The surface we are looking at belongs to a DUF4357 domain-containing protein from Ligilactobacillus ruminis. It is a patch of short strands and neighbouring loops, and our binder, a nanobody, covers it with its CDR2 and CDR3 loops.

Here is the target: MDDGPEKCRAGLFHLSGRGIEATGYEAADGSFVVCRESGFSMIEVASCPKKKLRAKLIAEGKVKNGVFTEDVSFTSKSGAAGCVLGASVDGVKAWK

And here is the starting nanobody: QVQLVESGGGSVQAGGSLRLSCAASGTTVSDLTVGWFRQAPGKEREGVAALNTFFGSTYYADSVKGRFTVSLDNAKNTVYLQMNSLKPEDTALYYCAANRRRIGILLYEEFYDYWGQGTQVTVSA

Structure prediction before any mutation:
């Protein structure tokens, strides 16, 4: 079941912080999807737990110039928030 | 086409206040994310403040937090930058910028599609 573009337009979770505005939704399989065009921090703090994933997304072209070029699935809200913000955060509280 | 016109710049002594206006035309300002940028002589243009009208969020550069406030007047189709406790280092050409995107990096100038021509703010010691 693919909820992609319509889920990204309706009733979504929103993350704001560090100059970043991002949206995402909980997929049916329990993963968390960050929507295309969401911001992605270009500043990564030393405590960021997602440094390897951030580098991979950039290398794959899924993030360009601080913006997601496509919807990207994450295993959890916390992992998504940390990846997006480039920092250690309470991901459950970060998405509203 | 979206057009942005800044006004309200001028000269003021340190400690003073100014309010900049960004009047939008060609669209409703509530359809825009709006940012304020400034460029001091010999420096690169930097993001100062931003308002995401969709989520109601605001952002400020560390150098202006607590002194500058961004706000919206839908009736006048205008965004304001209230600048208080001004310092000589706030001297710059100030630009209003906008686009229609709801998400992204709001203090980054590459985020914005539409730009005003700027209004000068000069703060004397």
């Amino acid at each position: 079941m693919d909820d992609g573009p319509e889920k990204c337009r309706a009733g979504l979770f929103h993350l704001s912080g560090r100059g970043i505005e991002a949206t995402g939704y909980e997929a049916a399989d329990g993963s968390f999807v960050v929507c295309r065009e969401s911001g992605f921090s270009m500043i990564e703090v030393a405590s960021c737990p997602k440094k390897k994933l951030r580098a991979k997304l950039i290398a794959e072209g899924k993030v360009k110039n601080g913006v997601f070029t496509e919807d990207v699935s994450f295993t959890s809200k916390s992992g998504a928030a940390g990846c997006v913000l480039g920092a250690s955060v309470d991901g459950v509280k970060a998405w509203k | 086409q979206v057009q942005l016109v800044e006004s309200g710049g001028g000269s003021v002594q340190a400690g003073g206040s100014l309010r900049l206006s960004c009047a939008a035309s060609g669209t409703t300002v509530s359809d825009l994310t709006v940012g304020w940028f400034r460029q001091a002589p010999g420096k690169e243009r930097e993001g100062v403040a931003a308002l995401n009208t969709f989520f109601g969020s605001t952002y400020y550069a560390d150098s202006v937090k607590g002194r500058f406030t961004v706000s919206l007047d839908n009736a006048k189709n205008t965004v304001y930058l209230q600048m208080n406790s001004l310092k000589p280092e706030d001297t710059a050409l100030y630009y209003c910028a906008a686009n229609r995107r709801r998400i992204g990096i709001l203090l980054y100038e590459e985020f914005y599609d539409y730009w005003g021509q700027g209004t000068q703010v000069t703060v004397s010691a």

Residues are numbered sequentially along each chain, not by an antibody scheme. Every structure here is a model, and every effect on binding is computed from such models rather than measured.

Keep your eye on the target's Glu21. From the binder's CDR2, Asn52 rests against it, while Ser57 and Tyr59 hydrogen-bond to it. Nearby, binder Phe55 leans on target His14. In CDR3, Gly104 and Leu106 pair their backbones with those of target Glu21 and Gly19, and Ile103, Ile105 and Tyr108 lie against the surrounding surface.

Each candidate is made from, and compared with, the best design so far, which we call the parent. Mutations are always in the binder.

## Candidate 1: Both loops

We begin with p.Phe55Tyr and p.Ser57Met in CDR2, plus p.Arg102Ser and p.Ile103Leu in CDR3. Computed binding goes down sharply, and we keep the parent. The candidate cannot be placed reliably on the target, so we reason from the old contacts. Methionine lacks the hydroxyl that serine offered target Glu21, and the side chains meeting target His14 and Ala22 change shape. Any of these could be responsible.

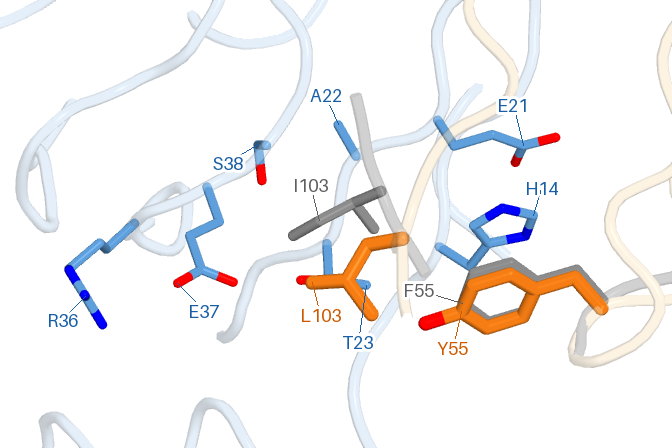
Here p.Ile103Leu and p.Phe55Tyr are laid onto the parent's pose, with old side chains gray, new ones orange, and target residues, including His14, Glu21 and Ser38, blue. Dashes in these pictures mark polar contacts in a single prediction; the description keeps to bonds found in a majority of the models.

## Candidate 2: Position 106

Next comes p.Leu106Gly in CDR3. This is a far poorer predicted binder, with no dependable pose. Glycine could still make the backbone hydrogen bond to target Gly19, but it has no side chain to set against target Glu21. Lost packing and a floppier loop are both plausible causes.

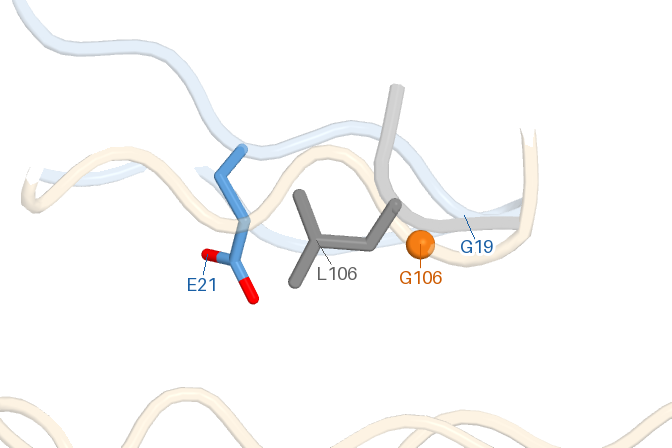
The p.Leu106Gly mutation is overlaid on the parent's pose beside target Gly19 and Glu21.

## Candidate 3: Along CDR3

Now take p.Asn99Gly, p.Ile105Thr, p.Leu106Gly and p.Tyr108Pro together. Predicted affinity falls steeply, and the binder's placement is uncertain. The side chains that met target Ile20 and Met42 shrink, but glycine at 106 was already damaging alone, so we learn little about the rest.

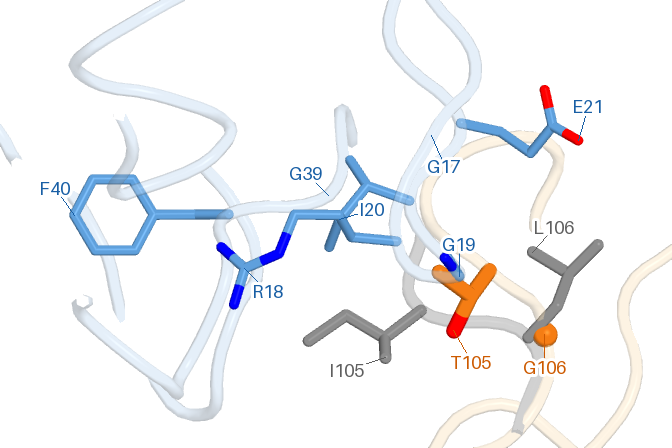
On the parent's pose, p.Ile105Thr and p.Leu106Gly appear near target Gly19, Ile20 and Glu21.

## Candidate 4: Aspartates in CDR3

This one combines p.Asn52Leu, p.Ile105Asp, p.Leu106Ile and p.Tyr108Asp. Predicted binding is much weaker, and no convincing complex emerges. In the parent, Ile105 and Tyr108 both touch target Met42. Putting carboxylates against that greasy side chain may be costly, though no mutation is isolated here.

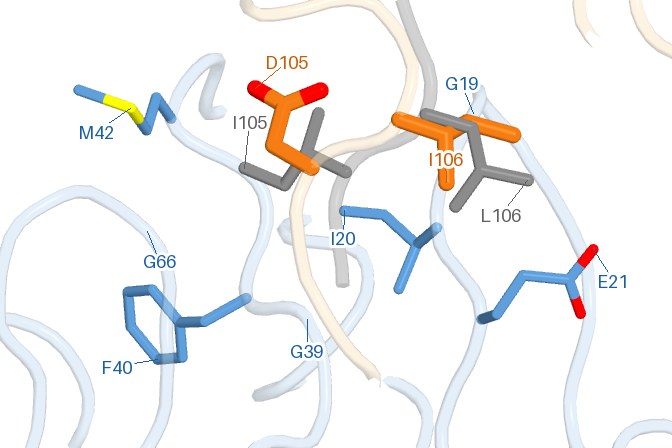
We see p.Ile105Asp and p.Leu106Ile superimposed on the parent's pose, with target Ile20, Glu21 and Met42.

## Candidate 5: Position 99

With p.Asn99Ser alone, computed binding is essentially unchanged, so the starting design remains the parent. Neither side chain at this CDR3 position keeps contact with the target. Binder Ile105 slips off target Met42, apparently at little cost.

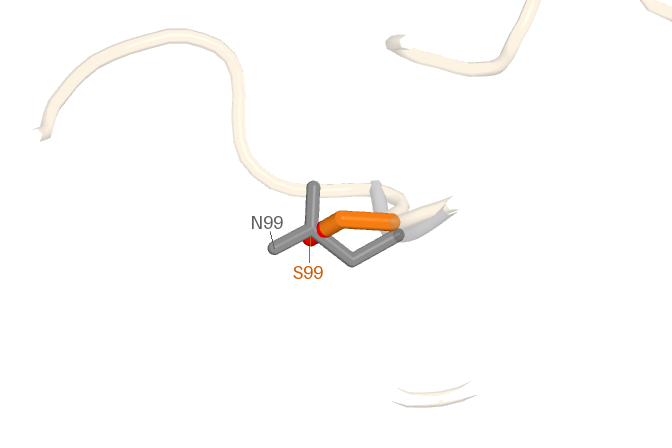
This is p.Asn99Ser, with no target residue near enough to draw.

## Candidate 6: Position 103

What about p.Ile103Asn? It is predicted to impair binding severely, leaving no trustworthy pose. The isoleucine sat between Glu21 and Ala22 on the target's strand and Glu37 and Ser38 on its loop. Although that neighbourhood sounds polar, it probably offers carbon surfaces that suit a nonpolar side chain better than an amide.

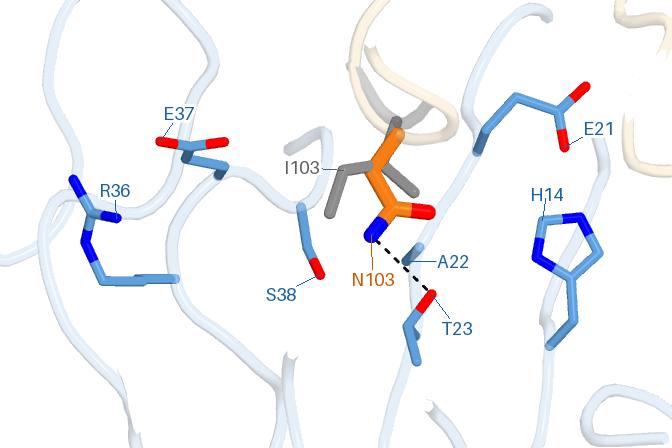
Target Glu21, Ala22, Glu37 and Ser38 are drawn around p.Ile103Asn.

## Candidate 7: A mutation in each CDR

Here we have p.Thr33Ala, p.Tyr59His and p.Ile103Val. Computed binding goes up, and all three pass into a new parent.

Tyr59 hydrogen-bonded to target Glu21 and to the backbone of Gly17 and Ile20. Histidine keeps the Glu21 bond, and now bonds to target Ser16 and the Gly19 backbone instead. A compact ring that can both donate and accept may suit this polar spot. Val103 keeps isoleucine's partners and adds target Thr23, which binder Phe55 now reaches too. Ala33, in CDR1, makes no lasting contact. We cannot divide the credit.

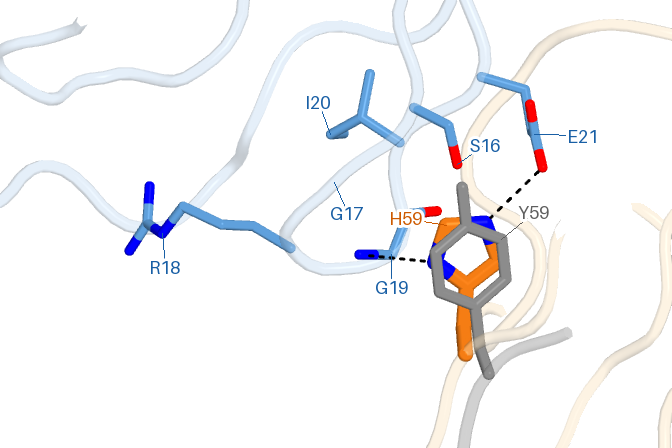
The view shows p.Tyr59His with target Ser16, Gly17, Gly19 and Glu21.

## Candidate 8: CDR1 and CDR3

On that background come p.Val34Phe, p.Asn99Ser, p.Arg102Lys and p.Ile105Arg. Predicted affinity rises, making this the parent.

Positions 34 and 99 stay off the target, and Lys102 only grazes target Glu21, as arginine did. The visible difference is at 105. Arginine still lies against target Ile20 and Gly66, leaves Met42, and hydrogen-bonds to the backbone of Asn65. Its carbon stem can pack while its tip finds a polar partner, though the gain belongs to the whole set.

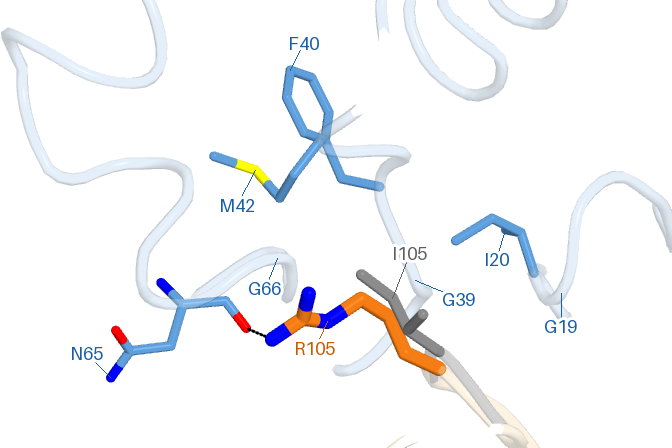
Here is p.Ile105Arg among target Ile20, Met42, Asn65 and Gly66.

## Candidate 9: CDR2 and CDR3

Consider p.Phe55Thr, p.Ser57Pro, p.Lys102Arg and p.Leu106Phe. They give a much poorer predicted binder, whose position is unresolved. Threonine removes the ring that met target His14 and Thr23, while proline removes a hydrogen-bond donor to target Glu21 and constrains the backbone. Extra bulk at 106 may also matter.

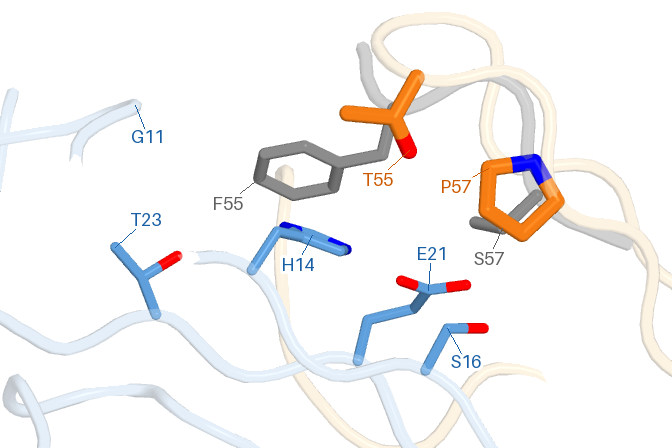
The mutations p.Phe55Thr and p.Ser57Pro are shown with target His14, Glu21 and Thr23.

## Candidate 10: Glutamine at 105

With p.Arg105Gln, predicted affinity holds about level, and the parent keeps its arginine. Glutamine stays against target Ile20 and Gly66 but lacks the bond to Asn65. Meanwhile, binder Tyr108 settles onto target Met42 and Asn65, and binder His59 shifts its packing from target Glu21 to Ile20. So arginine's charge and hydrogen bond seem dispensable here, perhaps because neighbours compensate.

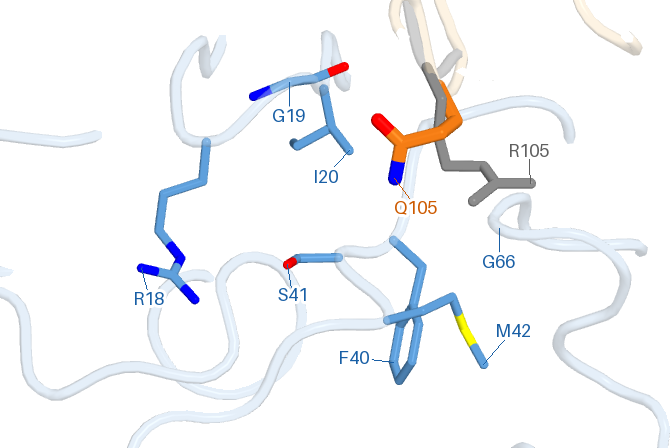
Target Ile20, Met42 and Gly66 accompany p.Arg105Gln.

## Candidate 11: Position 108

Further along CDR3, p.Tyr108Ser is predicted to improve binding, and we carry it forward. The parent's tyrosine has no persistent target contact, and neither does serine. However, binder Arg105 now reaches target Met42. Removing the large ring may give it room to settle, although that is an inference.

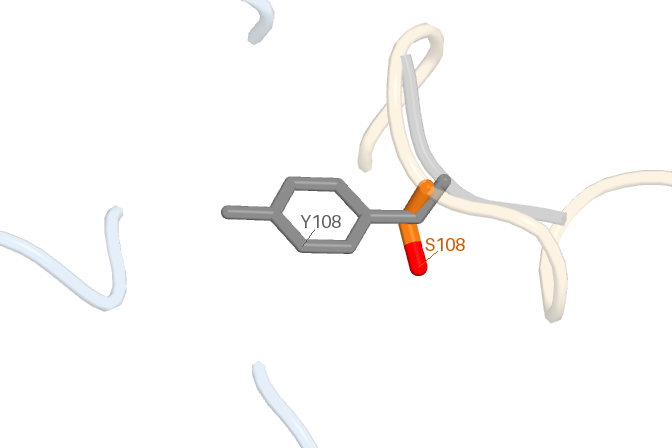
No target residue lies close enough to appear with p.Tyr108Ser.

## Candidate 12: Phenylalanine at 105

When we make p.Arg105Phe, predicted binding is weaker, so arginine stays. The ring touches target Gly19 and Ile20, but gives up Met42, Gly66 and the bond to Asn65. Isoleucine, arginine and glutamine all reached target Gly66, which suggests that a rigid ring fits this spot less well than an open chain.

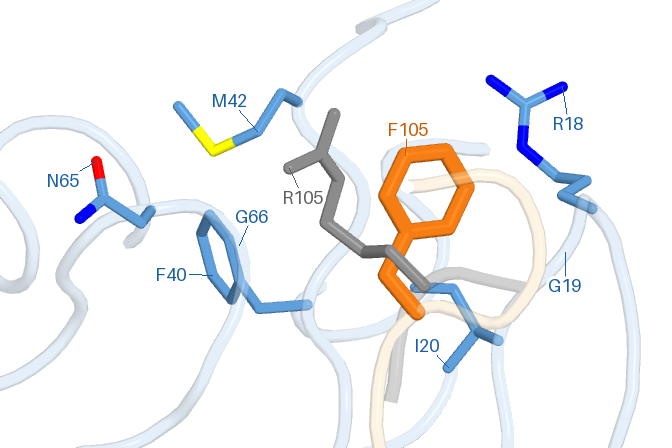
We see p.Arg105Phe with target Gly19, Ile20, Met42, Asn65 and Gly66.

## Candidate 13: Positions 52, 55 and 106

Next are p.Asn52Asp, p.Phe55His and p.Leu106Tyr. Computed binding goes down a long way, without a credible pose. Aspartate would put a negative charge beside target Glu21, so repulsion is one suspect. The more polar ring at 55 and the larger residue at 106 are others.

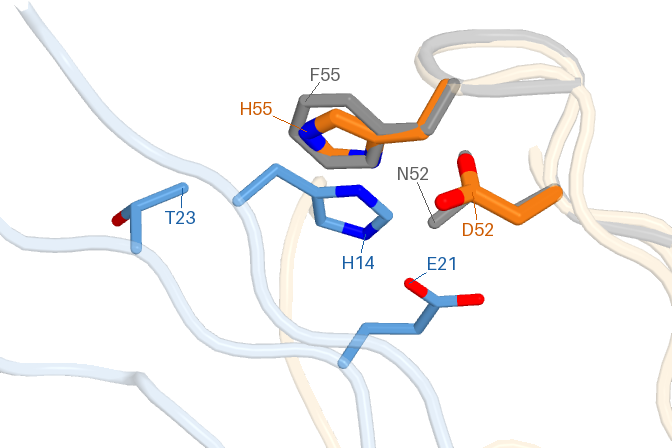
Laid onto the parent's pose, p.Phe55His and p.Asn52Asp appear with target His14, Glu21 and Thr23.

## Candidate 14: Position 104

The single mutation p.Gly104His makes predicted binding far weaker, and the complex is no longer well defined. Gly104 pairs its backbone with that of target Glu21. Such a close approach probably leaves little room for a side chain, or needs a backbone shape that glycine adopts most easily.

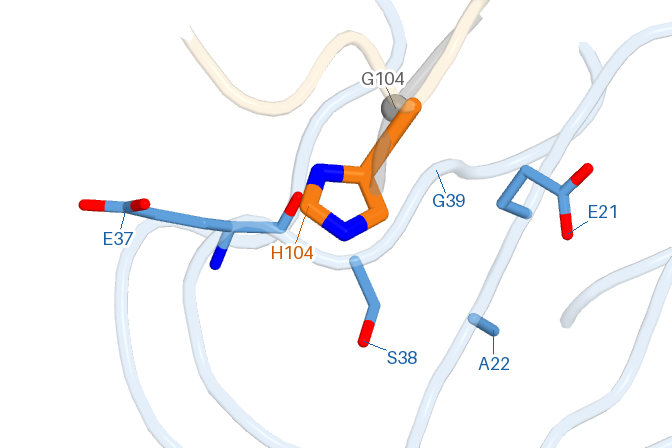
This view places p.Gly104His near target Glu21, Ala22 and Ser38.

## Candidate 15: The middle of CDR3

Changing consecutive residues with p.Gly104Val, p.Arg105Asp and p.Leu106Tyr is predicted to impair binding greatly. We have no reliable new contacts to inspect. This stretch held the backbone bonds to target Gly19 and Glu21, and losing glycine might be enough, but the other mutations could contribute.

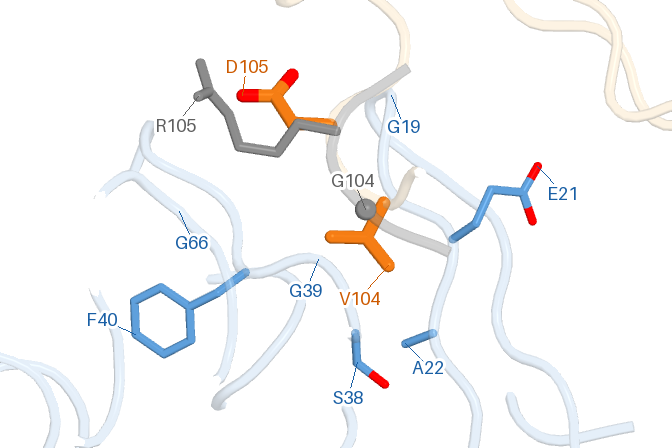
Here p.Gly104Val and p.Arg105Asp are mapped onto the parent's pose near target Glu21, Ser38 and Gly66.

## Candidate 16: Isoleucine at 106

Now p.Leu106Ile comes by itself. It is a better predicted binder and becomes the parent. Isoleucine preserves the backbone bond to target Gly19 and the contact with Glu21, and also nestles against Gly19, although binder Arg105 loses touch with target Ile20. Branching nearer the backbone may improve the fit or steady an extended conformation. Notice that this mutation was also in candidate 4: a poor combination can conceal a useful member.

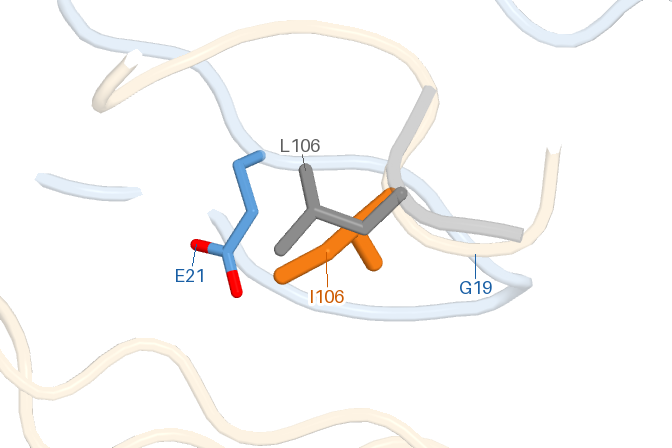
Target Gly19 and Glu21 are shown beside p.Leu106Ile.

## Candidate 17: Position 55

Back in CDR2, we try p.Phe55Gln. Predicted affinity falls dramatically, with no settled pose, and the parent stands. Phenylalanine laid a broad, flat face against target His14 and Thr23, which a flexible, polar glutamine presumably cannot replace.

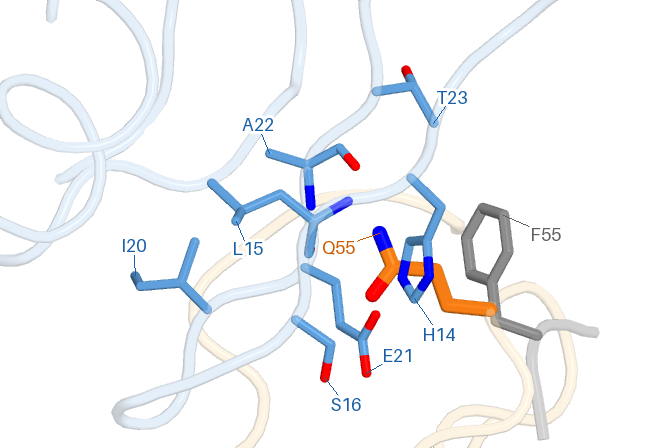
The p.Phe55Gln mutation is drawn with target His14, Glu21 and Thr23.

## What this target wants

The best design is candidate 16, a far better predicted binder than the start, with a confidently modelled interface. It carries p.Thr33Ala, p.Val34Phe, p.Tyr59His, p.Asn99Ser, p.Arg102Lys, p.Ile103Val, p.Ile105Arg, p.Leu106Ile and p.Tyr108Ser.

Its sequence is: QVQLVESGGGSVQAGGSLRLSCAASGTTVSDLAFGWFRQAPGKEREGVAALNTFFGSTHYADSVKGRFTVSLDNAKNTVYLQMNSLKPEDTALYYCAASRRKVGRILSEEFYDYWGQGTQVTVSA

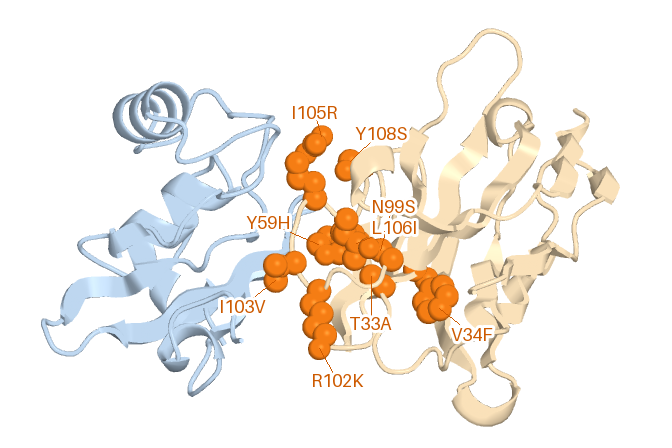
The whole final complex shows the target in pale blue, the binder in pale orange, and side chains that differ from the start as orange spheres.

The predictions favor a CDR3 that pairs its backbone with target Gly19 and Glu21, using glycine at 104 and a branched aliphatic residue at 106, with isoleucine ahead of leucine. At 103, they favor nonpolar valine or isoleucine. At 105, arginine or glutamine can stretch toward target Gly66, and at 108, serine does better than tyrosine.

In CDR2, they favor phenylalanine at 55 against target His14 and Thr23, and polar partners around target Glu21: Asn52, Ser57 and His59, though none of those three was tested alone.

The clearest things to avoid are an amide at 55 or 103, bulk at 104, phenylalanine at 105 and glycine at 106. Aspartates at the interface also look unfavorable in the predictions, but that evidence comes only from combined mutations.